# Nanobody substitutions against a DjlA domain protein

The target is a co-chaperone DjlA N-terminal domain-containing protein from Planctomycetota.

Target sequence: MNQQEQIQYLANIYNLAAADTNFQVEEDYLLQEIAKGIGAGYLETRKALDLSGQSDFTVKLPHRYSEKLRCLEDMLFVALSDKKLHEMEKETILTFAKQLGVNQEQMDIIRKETKERLKALGK

Starting nanobody, numbered sequentially: QVQLQESGGGLVQAGGSLRLSCTTSGFTPRAHIDSWFRQAPGEEREFVGEIAGIDGRTRYADSVKGRFTISRDNAKNTFYLQMNSLKTEDTAVYYCARQIRVEVDGRIYRIGPWGQGTQVTVSS

This is the structural model for those sequences.
């Protein structure tokens, strides 16, 4: 995943995170774990934050199928971190799951694994 | 969940002005778009205008450009449609929406909830 791909990936996630006008990406352990997992550093994180707030920003999946699935899982990871799946987050996640051919049984597995991942972080 | 409630609709004479409000609650993505649409009887819902989340950029349909203005008050979780120089063709039910852009298979979609609608009637 090149730098531009990392920026778009993180911006997808940051767009769906609960917005704070004093956003401090480096202080959010959940978002830091996601960035680390794709090899992104401080520069990519700052650029992704700026991109995620632009008026013409569009949520879009990366090119490779394995990266698309990873992005869906990370979206769910963020969405469940506040113990609620908000309607806009749900609709976005379901739209991408349909595009990827992920059925309900697979979504249930992903959701269960995501909850265990959150539990490991004390959430 | 996000909830939207329109208010400020009513009867107004042509040439007059009216201000609609949309009060929002719930989760707000960073790059959301707050939009107004309208639907006249027997017609499809048409875009009126939008204001982008963080940077506040606006865009309007050609039919209302120069007459309508969208603004936002984040402290009140409310965005507005100021309608000036109203025409009888502006008569419609006006809906507010909060949306994000999502790209699927090269096509851009708008995802998000809608309000219930408020009637605007412009008499000659």
């Amino acid at each position: 995943m090149n730098q531009q791909e990392q920026i778009q990936y993180l911006a997808n996630i940051y767009n769906l995170a609960a917005a704070d006008t004093n956003f401090q990406v480096e202080e959010d352990y959940l978002l830091q774990e996601i960035a680390k997992g794709i090899g992104a550093g401080y520069l990519e994180t700052r650029k992704a934050l700026d991109l995620s707030g632009q008026s013409d920003f569009t949520v879009k999946l990366p090119h490779r199928y394995s990266e698309k699935l990873r992005c869906l899982e990370d979206m769910l990871f963020v969405a469940l971190s506040d113990k609620k799946l908000h309607e806009m987050e749900k609709e976005t996640i379901l739209t991408f799951a349909k595009q990827l051919g992920v059925n309900q049984e697979q979504m249930d597995i992903i959701r269960k694994e995501t909850k265990e991942r959150l539990k490991a972080l004390g959430k | 969940q996000v909830q939207l409630q329109e208010s400020g609709g009513g009867l107004v004479q042509a040439g007059g002005s009216l201000r609609l409000s949309c009060t929002t609650s719930g989760f707000t993505p960073r790059a959301h778009i707050d939009s107004w649409f309208r639907q006249a009887p027997g017609e499809e819902r048409e875009f009126v205008g939008e204001i982008a989340g963080i940077d506040g950029r606006t865009r309007y349909a050609d039919s209302v450009k120069g007459r309508f203005t969208i603004s936002r008050d984040n402290a009140k979780n409310t965005f507005y449609l100021q309608m000036n120089s109203l025409k009888t063709e502006d008569t419609a039910v006006y809906y507010c929406a909060r949306q994000i852009r999502v790209e699927v298979d090269g096509r851009i979609y708008r995802i998000g909830p809608w309000g219930q609608g408020t009637q605007v009637t412009v008499s000659s």

All structures and binding outcomes here are predicted rather than measured.

## Mutant 1

Problem: Binder R30, in CDR1, hydrogen-bonds to target N15, L49 and S52; R101, in CDR3, bonds to target S55 and V59. Would R30Y/R101T be expected to raise or lower binding relative to the start?

Solution: Lower it, most likely. Y30 only grazes the target, and T101 loses the S55 bond. Either lost arginine could be responsible.

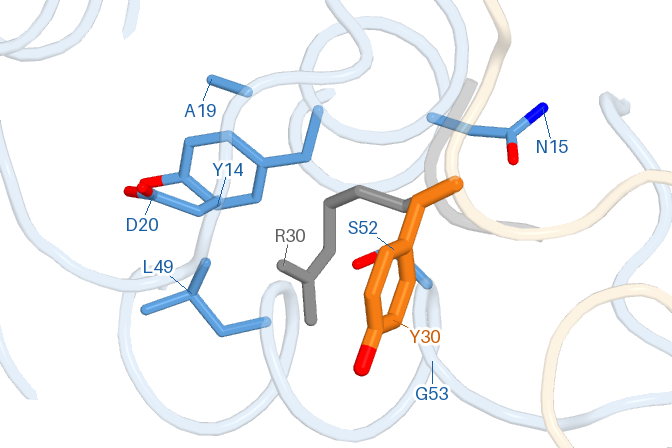
R30Y beside target N15, L49 and S52, with the old side chain gray, the new orange and target residues blue. In every panel, a dashed line is a polar contact in that particular model; the text goes by what most predictions agree on, which may be fewer bonds.

## Mutant 2

Problem: Binder A31 rests against target G53 and F57, and V102 against target F96. What does A31Y/V102F do to the interaction?

Solution: It greatly loosens the predicted interaction, and no reliable binding arrangement emerges. One or both aromatic rings may be too bulky.

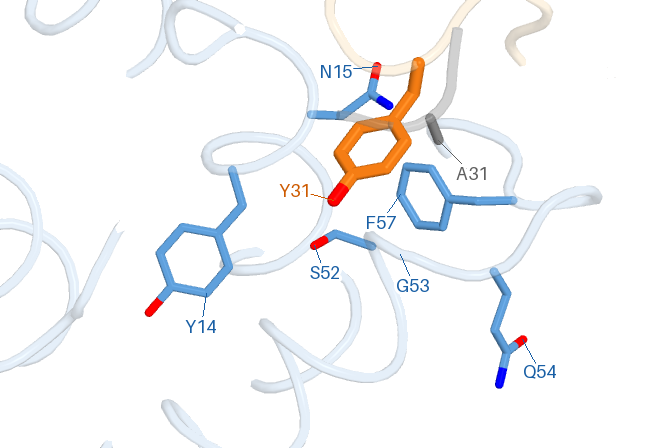
A31Y beside target G53 and F57.

## Mutant 3

Problem: Binder V104, in CDR3, touches F96 and Q99 on a target helix. Does V104I sacrifice binding strength?

Solution: No, predicted strength improves, making this the current lead. I104 keeps both contacts and reaches target L61, suggesting that its extra carbon fills hydrophobic space.

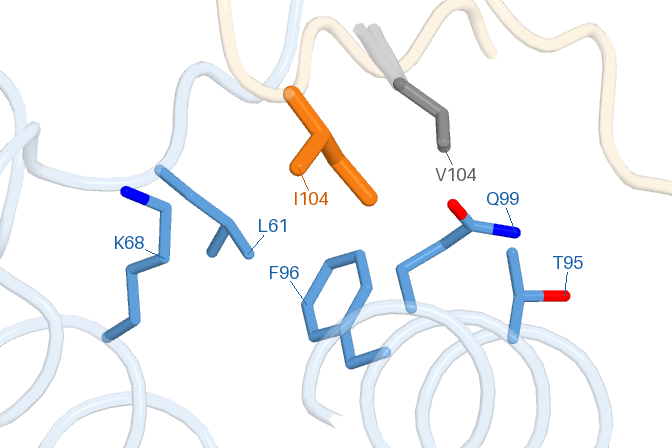
V104I beside target L61, F96 and Q99.

## Mutant 4

Problem: Binder I111 lies along target helix residues E91, T92 and T95, and the backbone of binder G112 bonds to E91. Does I111V/G112R compromise binding?

Solution: Yes, it is predicted to. V111 trades target T95 for M88, while R112 finds no lasting partner. Arginine may fit poorly, though the two effects are not separated.

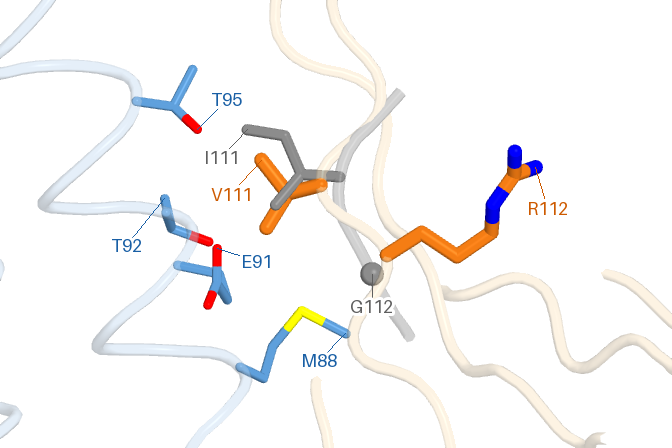
I111V/G112R beside target M88, E91, T92 and T95.

## Mutant 5

Problem: Binder P29 touches target M88, and I104 meets target L61, F96 and Q99. Should P29L/I104T raise or lower binding?

Solution: Lower it sharply, by prediction. L29 shifts to target L16, and T104 retains only L61. Losing proline's rigidity or putting a polar group in a hydrophobic patch could explain this.

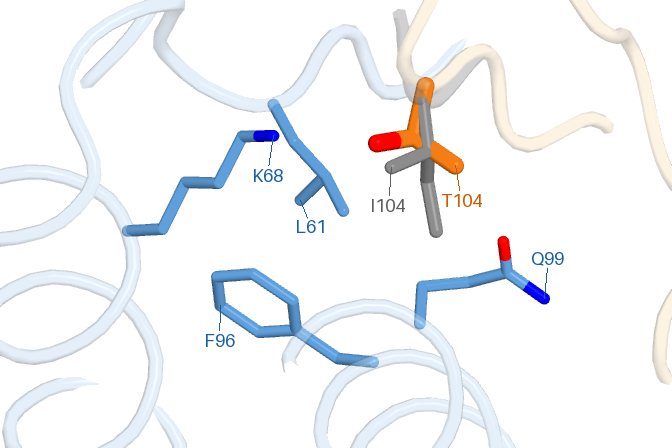
I104T beside target L61, F96 and Q99.

## Mutant 6

Problem: Binder I54, in CDR2, touches target G53, while G112 bonds to target E91. How does I54R/G112F affect the interaction?

Solution: The modelled interaction loosens. R54 merely brushes G53, F112 makes no stable contact, and binder I111 loses E91. The added bulk may disturb local packing.

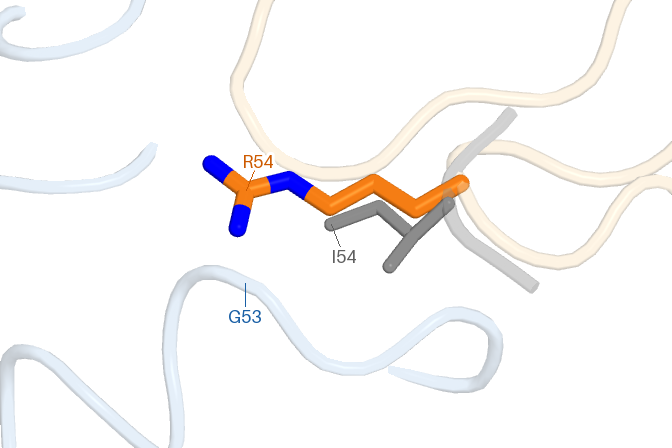
I54R beside target G53.

## Mutant 7

Problem: Binder G112 meets target E91 through a backbone hydrogen bond. Does G112N alone sacrifice binding strength?

Solution: Yes, predicted strength falls. N112 loses the bond and scarcely reaches E91. This part of CDR3 may accommodate only very small residues.

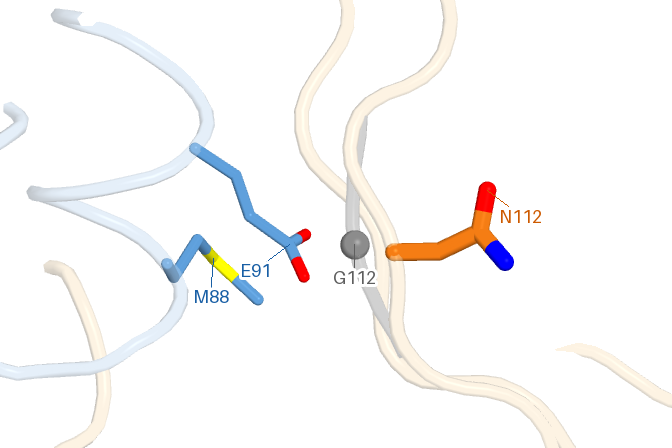
G112N beside target M88 and E91.

## Mutant 8

Problem: Binder E103 pairs backbones with target V59 and L61 and touches K60; binder Y109 hydrogen-bonds to target Q99. Does E103W/Y109T compromise binding relative to the current lead?

Solution: Yes, predicted binding suffers badly. The nanobody cannot be placed reliably, so contacts offer no explanation.

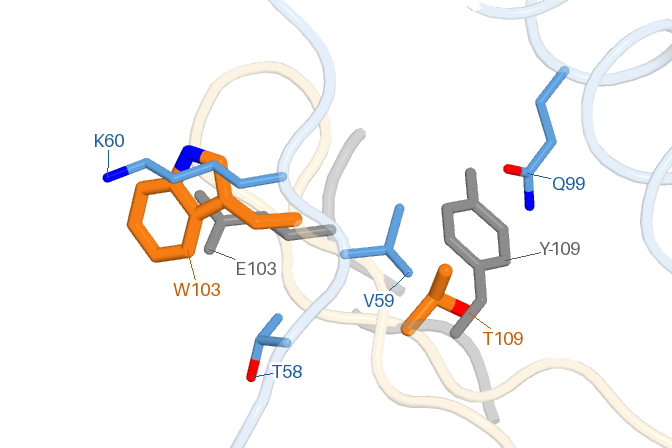
E103W/Y109T beside target V59, K60 and Q99.

## Mutant 9

Problem: Binder I54 and G112 contact target G53 and E91, respectively. Would I54N/G112S be expected to raise or lower binding?

Solution: Neither; predicted binding is about the same, and the current lead stays. N54 bonds to the G53 backbone and touches target S55, while S112 only skims E91. Small serine may be tolerated, or the new bond may offset a loss.

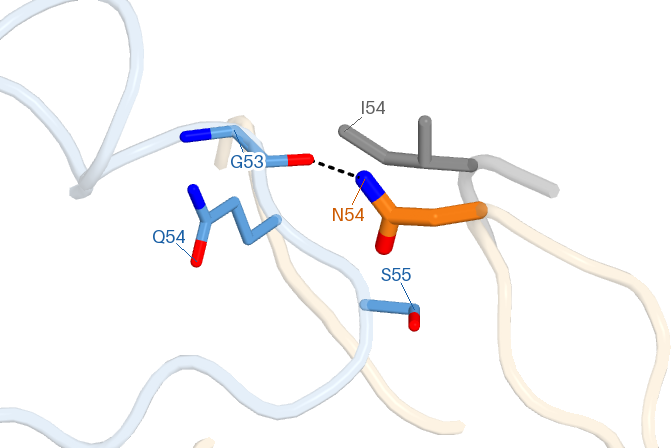
I54N beside target G53, Q54 and S55.

## Mutant 10

Problem: Binder F27, in CDR1, sits among target L16, A19, H86, M88 and E89. What does F27V do to the interaction?

Solution: Nothing notable; the predicted interaction holds, though the substitution is not kept. V27 retains only A19 and H86, suggesting that the ring's other contacts add little.

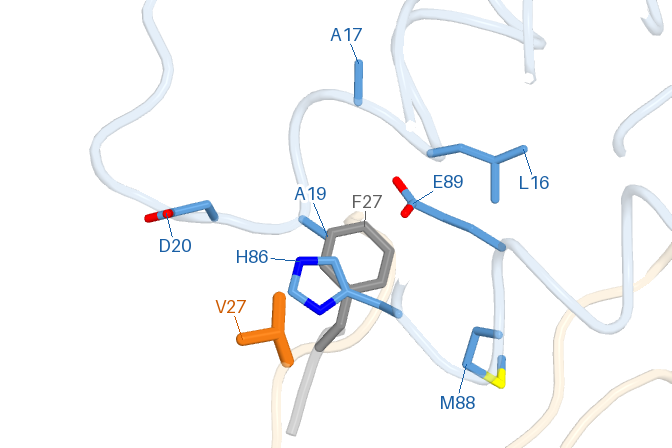
F27V beside target L16, A19 and H86.

## Mutant 11

Problem: Binder E103 runs along the target loop of V59, K60 and L61. Does E103Y sacrifice binding strength?

Solution: Yes, computed strength drops. Y103 keeps the same backbone bonds and packing, so its contacts do not explain the result. Glutamate's negative charge may suit the positive K60.

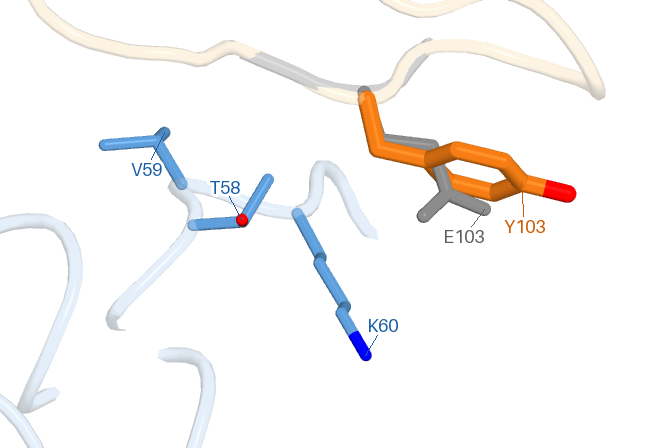
E103Y beside target T58, V59 and K60.

## Mutant 12

Problem: Binder I54 touches target G53, and I111 meets target E91, T92 and T95. Does I54V/I111V compromise binding?

Solution: No, it is a predicted improvement, and both substitutions join V104I in the current lead. V54 moves to target S55, V111 keeps its helix contacts, and binder P29 and P113 gain target L16 and E87, respectively. Smaller side chains may let the loops settle better, but neither substitution can be credited alone.

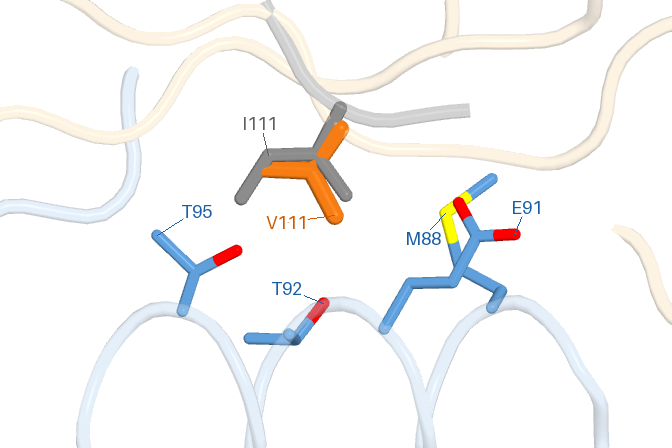
I111V beside target E91, T92 and T95.

## Mutant 13

Problem: Binder R30 bonds to target N15, L49 and S52, while V111 lies against target E91, T92 and T95. Should R30G/V111T raise or lower binding?

Solution: Lower it greatly, by prediction. G30 loses arginine's bonds, and neighbouring P29 loses its packing. T111 adds hydrogen bonds to E91 and T95, so the CDR1 losses seem the likelier cause, although they are not isolated.

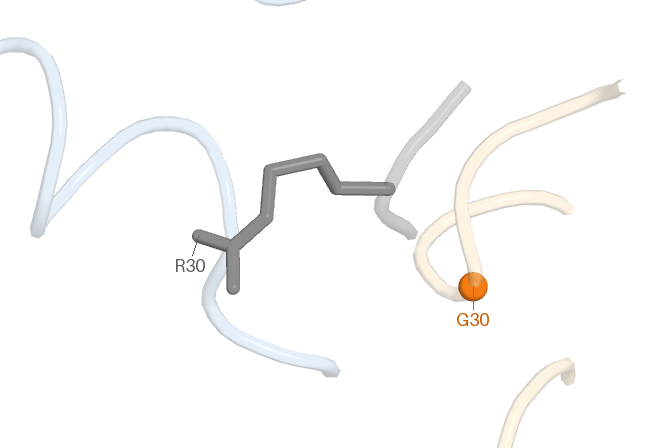
R30G, with the old binder overlaid on the new pose.

## Mutant 14

Problem: Binder A52, in CDR2, has no persistent target contact in the current lead. What does A52N do to the interaction?

Solution: It tightens the predicted interaction and is carried forward. N52 hydrogen-bonds to the backbone of target S55, probably because its amide supplies reach and polarity that alanine lacks.

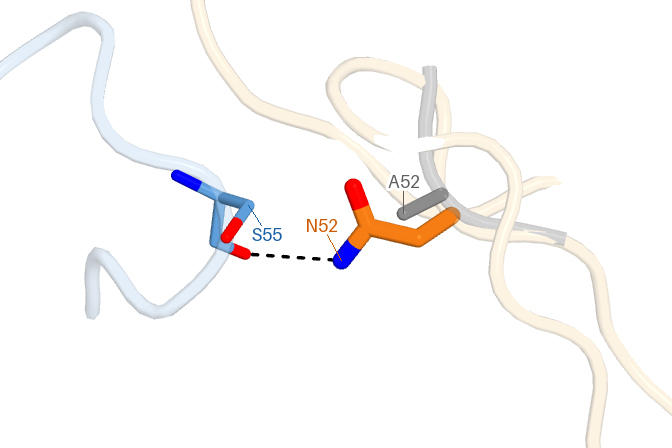
A52N beside target S55.

## Mutant 15

Problem: Binder R30 bonds to target N15, L49 and S52, and E103 lines target V59, K60 and L61. Does R30H/E103W sacrifice binding strength?

Solution: Yes, a loss is predicted. H30 touches only target A18, whereas W103 preserves the backbone pairing. Histidine probably lacks arginine's reach, and losing glutamate's charge may also matter.

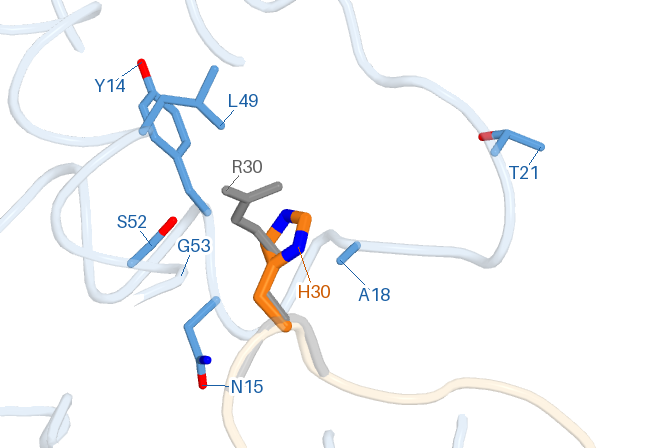
R30H beside target N15, A18, L49 and S52.

## Mutant 16

Problem: Binder A31 contacts target N15 and F57, and P113 rests on target E87 and M88. Does A31Q/P113D compromise binding?

Solution: No, predicted binding roughly matches that of the current lead, which is retained. Q31 adds a bond to the target S55 backbone, while D113 loses M88. These changes may cancel, or both may be minor.

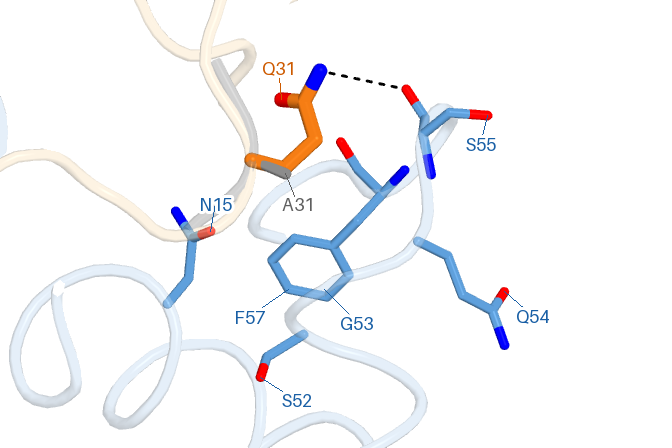
A31Q beside target N15, S55 and F57.

## The final design

The best design is mutant 14, carrying A52N/I54V/V104I/I111V, with far better predicted binding than the start.

Final sequence: QVQLQESGGGLVQAGGSLRLSCTTSGFTPRAHIDSWFRQAPGEEREFVGEINGVDGRTRYADSVKGRFTISRDNAKNTFYLQMNSLKTEDTAVYYCARQIRVEIDGRIYRVGPWGQGTQVTVSS

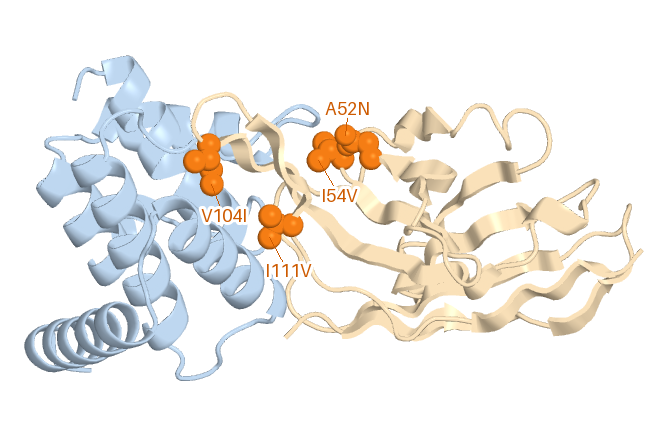
The final complex, with the target pale blue, the binder pale orange and substituted side chains as orange spheres.

## What the target wants

In CDR1, the predictions favor arginine at binder position 30, whose length and hydrogen bonding span target N15, L49 and S52. Every replacement fares worse, though each comes with a second substitution. In CDR2, they favor asparagine at 52, bonding to the target S55 backbone.

In CDR3, binder positions 101 and 103 pair backbones with the target loop at V59 and L61, with glutamate preferred at 103. Hydrophobic isoleucine at 104 suits target L61 and F96. Valines at binder 54 and 111 are favored as a pair.

The predictions argue against aromatics at binder 103 and residues larger than serine at 112. On the weaker evidence of paired substitutions, they also discourage A31Y/V102F and P29L/I104T.